The binder covers a mixed patch of its target, a phosphoesterase from Serpentinicella. Phosphoesterases are enzymes that cleave phosphate ester bonds. The patch combines exposed strands with the end of a helix and several connecting loops, so it offers greasy side chains, charged groups and open backbone side by side. The binder is a nanobody, a single antibody domain that reaches its target mainly through three loops, CDR1, CDR2 and CDR3. All structures and outcomes described here are computed, and none has been measured in the laboratory.

Target sequence: MRIGILGDSHEQVKDIDRCIKKLNNVNIIIHTGDMLKDALYITRKHNIPVIGVRGNCDPYNAGEEEILYTANNYNILICHGHNYGVKSSLKMILHRGKNANAHIIVFGHTHIPYYEQVDSIHLLNPGSLAFPRGFSKKSVAIIEINERISIKHIEV
Starting binder sequence: EVQLVESGGGLVQPGGSLRLSCAASGFTFSSKTMSWVRQAPGKGLEWVSYIIADGFYTNYADSVKGRFTISRDNSKNTLYLQMNSLRAEDTASYYCARYSFVDRTFDVWGQGTLVTVSS

Predicted complex (target, then binder):
């Protein structure tokens, strides 16, 4: 199973369309917020199922802030991360993931790509599709779930 | 046993280049952020660079930007530092270290390899 991961796309449809070409043969896309409406755009234009959450730039009454999604017996906690202070520390989001029995935590907000496995939990930030920070590149990520979990970033 | 072993240090003239290597064992190298940290003689530790687990994102101290390149080969469990346009102030012991963003600490260190930049 292949899962495409992107976020912080901020209504940049050209970047969105380009990244879909890079996300070959994905079964589903996870969008980490900013902006949730971009998830709807992907579903409409590219006919790919998308799970999206609300980020800090989204209307406060749009969608859910957090989703626990199960794929092939792996629990994936999906959030934007702004409510967990991810720009300052990952301790709160890791604690939340442990309490949710997550195997994978997917978040955004920092606009900087990140991946690490901590206490058997995979922590993943796809970076920003539209407006990277810290001299990073426009990026997305792929999660592959087969016998094991593998994660990589892709430049857009 | 978790180990990091650096190599590739030596004497080089100003403007020269060196490539440092760090062999990792005893942990899942491909799931961890790796760093280079240096210590000039009689000075404190100075962070040089880090690279995230899949190698996609790197960051550098301002003092080395544009001159040093961090990289990793996860199939060989090896971290690299390519050092170009070396200056006398780059003279230091260079340490390979494993970094945790969750704890904001370096939890595993190598023994260091000495780089001397001198005429």
């Amino acid at each position: 199973m292949r899962i495409g991961i992107l976020g912080d796309s901020h209504e940049q449809v050209k970047d969105i369309d380009r990244c879909i070409k890079k996300l070959n043969n994905v079964n589903i896309i996870i969008h980490t917020g900013d902006m949730l409406k971009d998830a709807l755009y992907i579903t409409r234009k590219h006919n790919i199922p998308v799970i999206g959450v609300r980020g800090n730039c989204d209307p406060y009454n749009a969608g859910e802030e957090e989703i626990l999604y199960t794929a092939n017996n792996y629990n994936i906690l999906i959030c934007h991360g702004h409510n967990y202070g991810v720009k300052s520390s990952l301790k709160m989001i890791l604690h939340r993931g442990k309490n949710a029995n997550a195997h994978i935590i997917v978040f955004g907000h920092t606009h900087i790509p990140y991946y690490e496995q901590v206490d058997s939990i995979h922590l993943l930030n796809p970076g920003s599709l539209a407006f990277p920070r810290g001299f990073s590149k426009k990026s997305v990520a792929i999660i592959e779930i087969n016998e094991r979990i593998s994660i990589k970033h892709i430049e857009v | 046993e978790v180990q990091l072993v650096e190599s590739g240090g030596g004497l080089v003239q100003p403007g020269g280049s060196l490539r440092l290597s760090c062999a990792a064992s005893g942990f899942t190298f491909s799931s961890k952020t790796m760093s280079w940290v240096r210590q000039a003689p009689g000075k404190g530790l100075e962070w040089v660079s880090y690279i995230i687990a899949d190698g996609f994102y790197t960051n550098y101290a301002d003092s080395v930007k544009g001159r040093f390149t961090i990289s990793r080969d996860n199939s060989k469990n090896t971290l690299y530092l390519q050092m170009n346009s070396l200056r006398a102030e780059d003279t230091a012991s260079y340490y390979c270290a494993r970094y945790s963003f969750v704890d904001r600490t370096f939890d595993v260190w190598g023994q260091g390899t000495l780089v001397t930049v001198s005429s």

Residues are numbered sequentially along each chain, not by an antibody scheme. In the starting model, CDR1 lies along the target's strand at Gln117, where Ser31 and Lys32 form hydrogen bonds. CDR2 supplies Ile52, Ala53, Asp54, Phe56 and Tyr57, which reach the target's Tyr114, Tyr115, His153 and the loops around Pro113 and Gly134. CDR3 places Phe101 against Tyr114 and Val102 against Leu94 and Val118, while Arg104 bonds to the backbone of Ser88.

## Round 1: R104P

The first substitution is R104P, in CDR3. The R104P variant will presumably show far weaker predicted binding than the starting design, which remains the best design so far. Arg104 uses its side chain to hydrogen-bond to the backbone of the target's Ser88. With proline, the model finds no reliable placement for the binder, so no replacement contact can be read. Proline's rigid ring may disturb the shape of the loop.

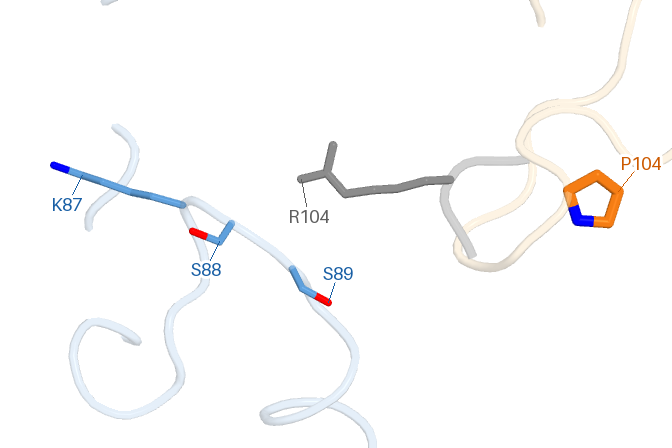
Close-up of R104P laid onto the earlier design's pose, with the old side chain in gray, the new one in orange and the target's Lys87, Ser88 and Ser89 in blue. Throughout, dashed lines are the polar contacts of just the one model drawn; only those that persist from model to model count as bonds in the text.

## Round 2: D54V

The next substitution is D54V, in CDR2. Predicted binding strength for the D54V variant seems much lower than for the best design so far, which is kept. Asp54 hydrogen-bonds to both the side chain and the backbone of the target's His153. The variant has no dependable modelled pose. Valine's side chain is apolar and cannot form hydrogen bonds, which probably contributes to the loss.

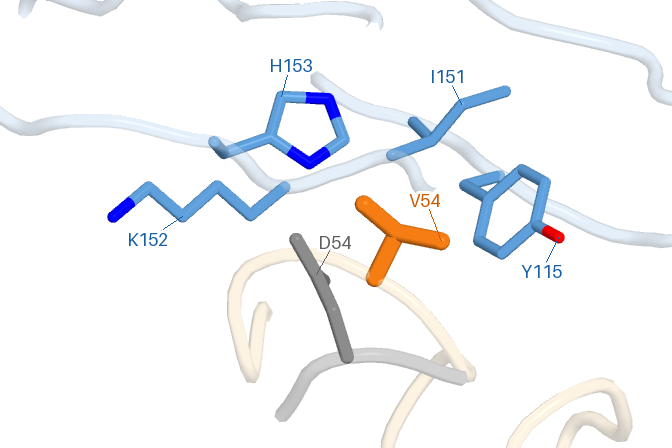
Close-up of D54V laid onto the earlier design's pose, with the target's Tyr115, Ile151, Lys152 and His153.

## Round 3: Y57D

This round tests Y57D, also in CDR2. For the binder in complex with the target, the Y57D variant is predicted to be a strongly affinity-reducing change, and it is not carried forward. Tyr57 lies against the target's Ile112, Pro113, Gly134 and Ser136, and its side chain bonds to the backbone of Gly134. Asp57 touches only Pro113. Elsewhere, Ser31 gains contact with Gln117, but Ile52 loses Tyr114 and Val102 loses Leu94. Aspartate is probably too small to fill the space left by the aromatic ring.

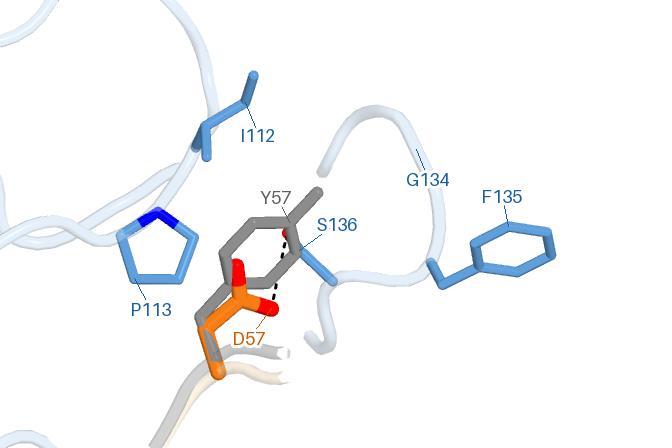
Close-up of Y57D, with the target's Ile112, Pro113, Gly134, Phe135 and Ser136.

## Round 4: S31I/I52V/F101I

Three substitutions come together: S31I in CDR1, I52V in CDR2 and F101I in CDR3. The S31I/I52V/F101I variant will presumably show far weaker predicted binding than the best design so far, which stays in place. Ser31 shares a backbone-to-backbone hydrogen bond with the target's Gln117, while Ile52 and Phe101 both rest on Tyr114. None of the three new residues has a trustworthy modelled position. Losing the aromatic ring at 101 may matter, but the combination does not show which substitution does the damage.

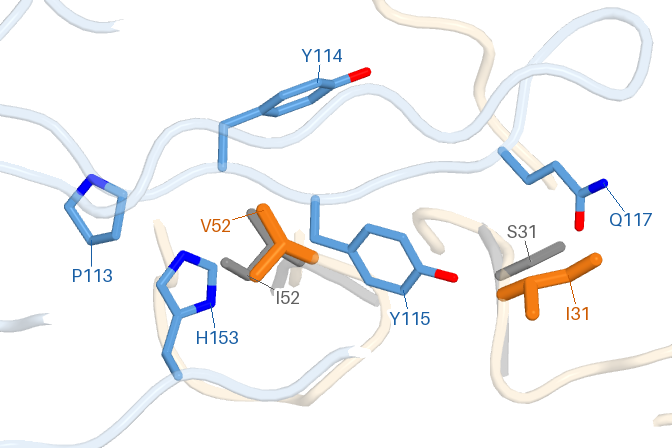
Close-up of S31I and I52V, with the target's Pro113, Tyr114, Tyr115, Gln117 and His153.

## Round 5: A53S/F56Y/Y57F

This variant combines A53S, F56Y and Y57F, all in CDR2. Its predicted binding strength seems much lower than that of the best design so far, which is retained. Ser53 keeps Ala53's contact with the target's Tyr115 and adds a hydrogen bond to its backbone. Tyr56 touches the same five residues as Phe56: Pro113, Ser139, His153, Ile154 and Glu155. Phe57, however, loses both the contact with Gly134 and the bond to its backbone, and Ile52 loses Tyr114. The missing hydroxyl at 57 is a plausible contributor, though the three effects cannot be separated.

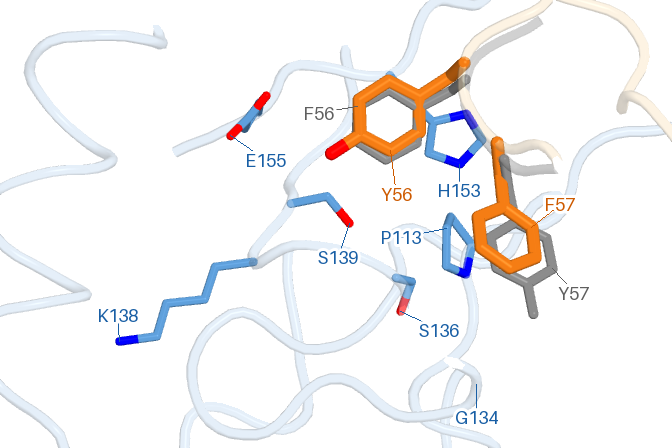
Close-up of F56Y and Y57F, with the target's Pro113, Gly134, Ser136, Lys138, Ser139, His153 and Glu155.

## Round 6: S100Y

The substitution here is S100Y, in CDR3. For the binder in complex with the target, the S100Y variant is predicted to be an affinity-enhancing change, and it becomes the best design so far. Ser100 makes only marginal contact with the target's Glu116, whereas Tyr100 settles against Val118. Thr33 now hydrogen-bonds to Glu116, Phe101 reaches Leu90, and the backbone of Val102 bonds to Ser89. Arg104 gives up its bond to Ser88. The larger aromatic side chain probably suits the apolar surface at Val118 better than serine does.

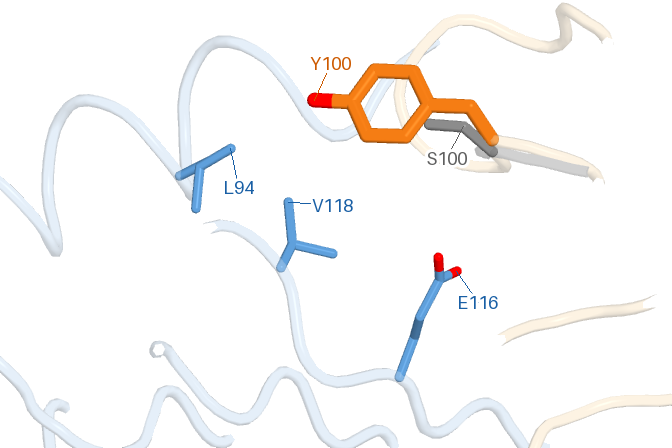
Close-up of S100Y, with the target's Leu94, Glu116 and Val118.

## Round 7: S31Y/T33I/Y100F

Two CDR1 substitutions, S31Y and T33I, join Y100F in CDR3. The S31Y/T33I/Y100F variant will presumably show much stronger predicted binding than the best design so far, and it takes over that position with all three substitutions. Tyr31 keeps the backbone bond and the contact with the target's Gln117, and adds contact with His122 and hydrogen bonds to Arg148 and the backbone of Ile149. Ile33 exchanges Thr33's bond to Glu116 for contact with Tyr114 and Glu116. Phe100 stays against Val118. Ala53 gains a backbone-to-backbone bond with Tyr115, Asp54 touches Lys152, and Phe101's backbone bonds to Glu116. In return, Tyr57 loses contact with Gly134, and Val102 loses backbone bonds to Ser89 and Leu90. Tyrosine's size and polar hydroxyl may explain the added contacts at 31, but the gain belongs to the set.

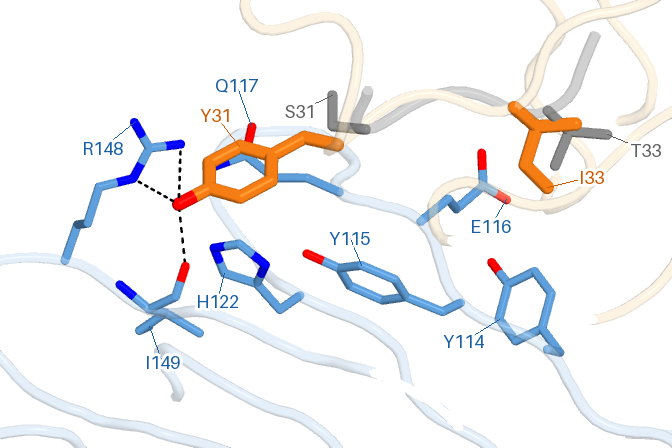
Close-up of S31Y and T33I, with the target's Tyr114, Tyr115, Glu116, Gln117, His122, Arg148 and Ile149.

## Round 8: I33V/I52L/A53V

This round joins I33V in CDR1 to I52L and A53V in CDR2. Predicted binding strength for the variant seems much lower than for the best design so far, which is unchanged. Ile33 touches the target's Tyr114 and Glu116, Ile52 also meets Tyr114, and Ala53 lies against Tyr115 with a backbone bond. The model gives no dependable position for any of the replacements. All three remain apolar, and the contacts do not explain so large a predicted drop.

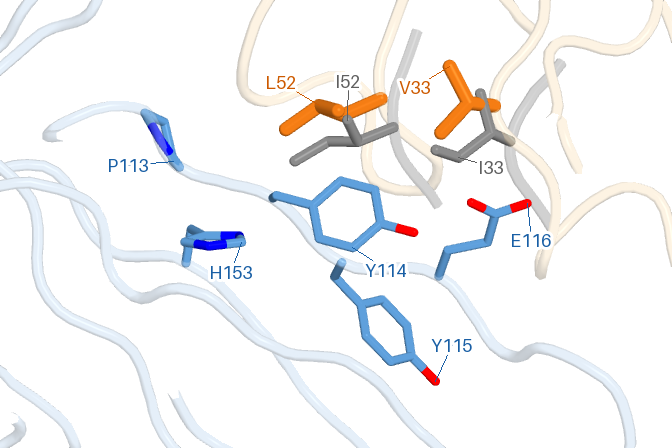
Close-up of I52L and I33V, with the target's Pro113, Tyr114, Tyr115, Glu116 and His153.

## Round 9: Y57K

Position 57 in CDR2 changes again, now as Y57K. For the binder in complex with the target, the Y57K variant is predicted to be a strongly affinity-reducing change, so Tyr57 stays. Tyr57 touches the target's Ile112, Pro113 and Ser136 and bonds to the backbone of Gly134. Lys57 has no lasting contact, the whole pose shifts, and Val102 loses both Leu94 and its backbone bond to Glu116. A flexible, charged chain is probably a poor substitute for an aromatic ring here.

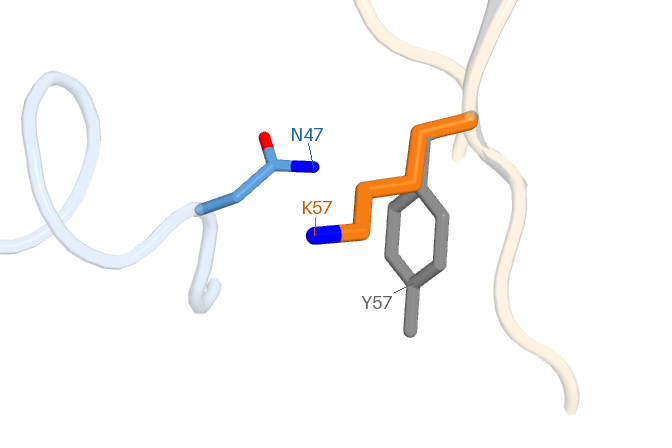
Close-up of Y57K, with the old binder laid onto the new pose and the target's Asn47.

## Round 10: I52G/D54F/F101Y

The substitutions are I52G and D54F in CDR2 and F101Y in CDR3. The I52G/D54F/F101Y variant will presumably show far weaker predicted binding than the best design so far, which is kept. Gly52 loses the contact with the target's Tyr114. Phe54 touches Tyr115, Ile151 and His153, but gives up Asp54's hydrogen bonds to His153 and its contact with Lys152. Tyr101 preserves all of Phe101's contacts. Tyr31 gains Tyr115 but loses His122 and its bonds to Gln117 and Ile149; Lys65 newly meets Phe135, and Val102's backbone bonds to Ser89. Phenylalanine's inability to replace aspartate's charge and hydrogen bonds may contribute.

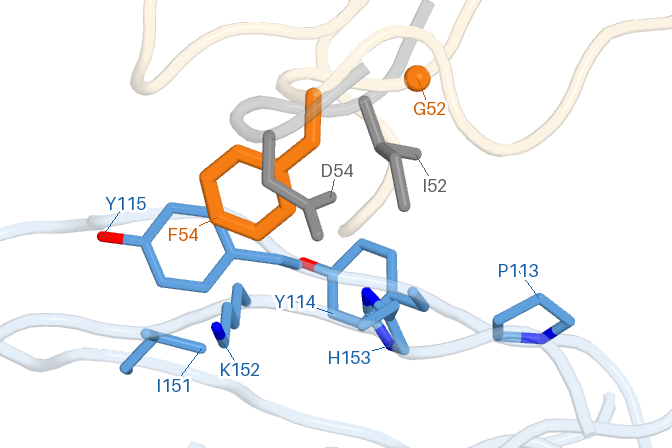
Close-up of D54F and I52G, with the target's Pro113, Tyr114, Tyr115, Ile151, Lys152 and His153.

## Round 11: F56L

F56L is a single substitution in CDR2. Predicted binding strength for the F56L variant seems lower than for the best design so far, which keeps Phe56. Phe56 spans the target's Pro113, Ser139, His153, Ile154 and Glu155. Leu56 retains only Pro113 and His153, and Val102 loses Leu94. Leucine is apolar too, but it is smaller and lacks the flat ring, which probably limits its reach.

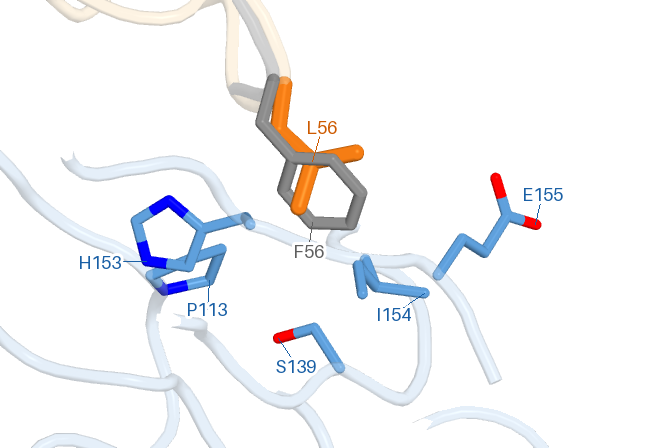
Close-up of F56L, with the target's Pro113, Ser139, His153, Ile154 and Glu155.

## Round 12: Y31R/Y57R/V102G

One substitution falls in each loop: Y31R, Y57R and V102G. For the binder in complex with the target, the variant is predicted to be a strongly affinity-reducing change, and none of it is adopted. Tyr31 and Tyr57 hold the contacts already described, while Val102 lies against the target's Leu90, Leu94 and Val118 and bonds to Glu116 through its backbone. No reliable pose emerges for the replacements. Glycine has no side chain to cover that apolar patch, a possible factor among three.

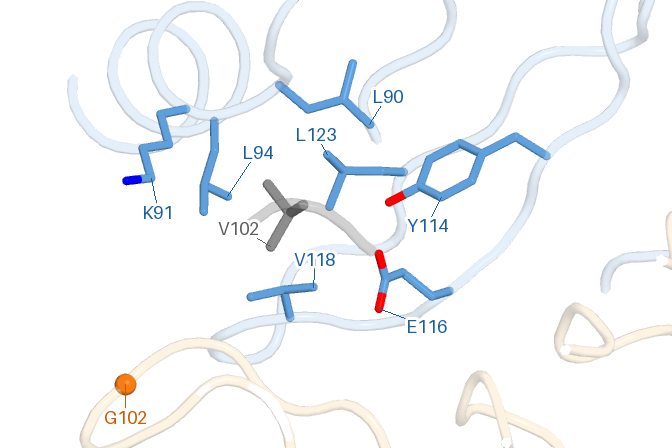
Close-up of V102G laid onto the earlier design's pose, with the target's Leu90, Lys91, Leu94, Tyr114, Glu116, Val118 and Leu123.

## Round 13: D54E

D54E lengthens the acidic side chain in CDR2. The D54E variant will presumably show weaker predicted binding than the best design so far, so Asp54 remains. Glu54 still touches the target's His153 and bonds to its side chain, but loses the bond to its backbone and the contact with Lys152. The charge is unchanged, so the extra length is the likelier problem.

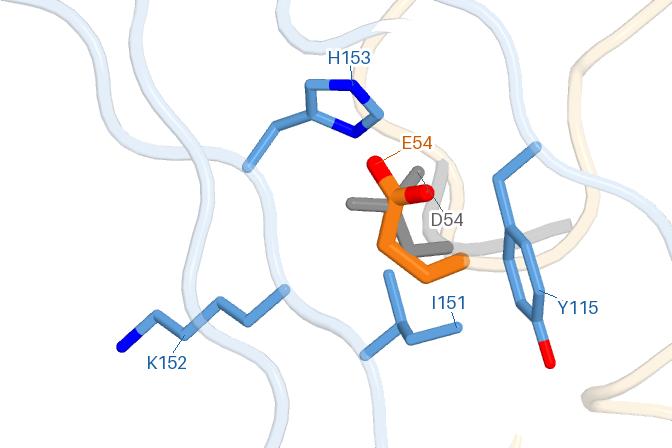
Close-up of D54E, with the target's Tyr115, Ile151, Lys152 and His153.

## Round 14: Y31E/K32E/V102R

Y31E and K32E in CDR1 are combined with V102R in CDR3. Predicted binding strength for the variant seems much lower than for the best design so far, which is retained. The substitutions replace Tyr31, Lys32 with its side-chain bond to the backbone of the target's Gln117, and Val102 on its apolar patch. No new contact can be read with confidence. Placing a charged arginine against Leu90, Leu94 and Val118 is probably unfavorable, though its share of the effect is unknown.

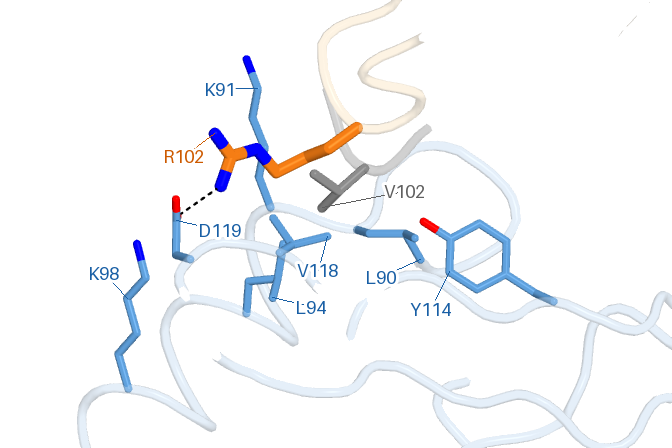
Close-up of V102R, with the target's Leu90, Lys91, Leu94, Lys98, Tyr114, Val118 and Asp119.

## Round 15: Y31V/A53M/V102E

This variant carries Y31V, A53M and V102E, one in each loop. For the binder in complex with the target, it is predicted to be a strongly affinity-reducing change, and it is set aside. Tyr31's hydrogen bonds, Ala53's contact with the target's Tyr115 and Val102's apolar contacts are all at stake, and the model places none of the new residues reliably. Glutamate brings charge to the same greasy patch, which may contribute.

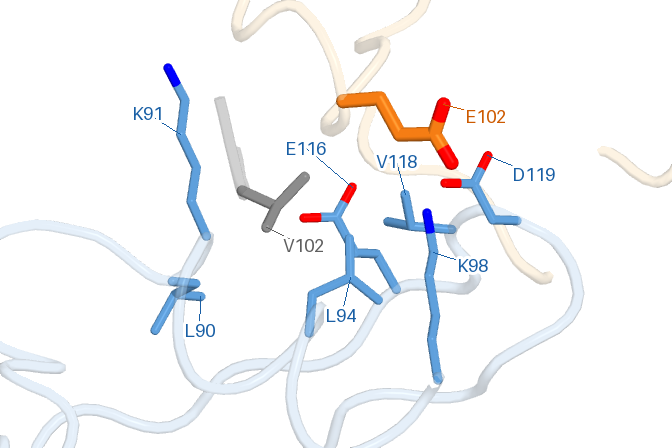
Close-up of V102E laid onto the earlier design's pose, with the target's Leu90, Lys91, Leu94, Lys98, Glu116, Val118 and Asp119.

## What the target favors

The best design overall is the one from round 7, which differs from the start by S31Y, T33I and S100F. It is predicted to bind far more strongly than the starting design.

Final binder sequence: EVQLVESGGGLVQPGGSLRLSCAASGFTFSYKIMSWVRQAPGKGLEWVSYIIADGFYTNYADSVKGRFTISRDNSKNTLYLQMNSLRAEDTASYYCARYFFVDRTFDVWGQGTLVTVSS

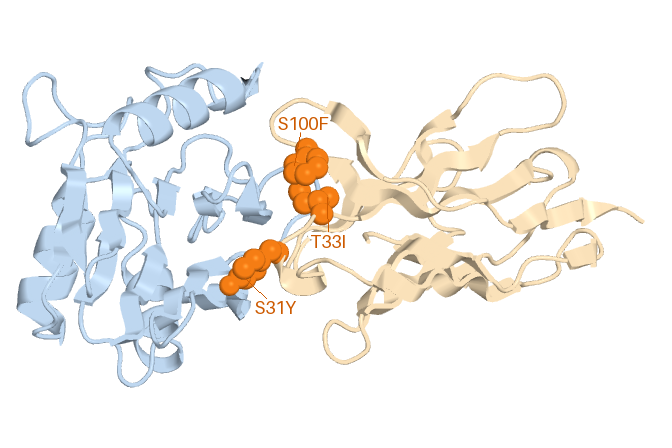
The whole final complex, with the target in pale blue, the binder in pale orange and the side chains that differ from the start as orange spheres.

The predictions speak most clearly where a substitution is tried alone. Position 57 favors tyrosine: aspartate and lysine both fare far worse there, and the bond to the backbone of the target's Gly134 recurs in every favored design. Position 54 favors aspartate, whose short acidic side chain serves His153; valine fares far worse and glutamate moderately worse. Position 56 favors a broad aromatic ring over leucine, while tyrosine keeps the same contacts but is tested only in company. Position 100 favors an aromatic residue over serine beside Val118. Proline at 104 is best avoided, although arginine's bond to Ser88 does not seem essential, since it is absent from the improved designs.

Other lessons are more tentative because the substitutions come in groups. Tyrosine at 31 and isoleucine at 33 belong to the most favored set, but their separate shares are unknown. Valine at 102 suits the apolar patch of Leu90, Leu94 and Val118, and every set that puts glycine or a charged residue there does poorly. Keeping Lys32, Ile52, Ala53 and Phe101 is the cautious choice, since no set that alters them is favored. Overall, the predictions favor aromatic and apolar side chains over the target's greasy surface, with a precisely sized acid at His153, and they warn against placing charge where those greasy contacts lie.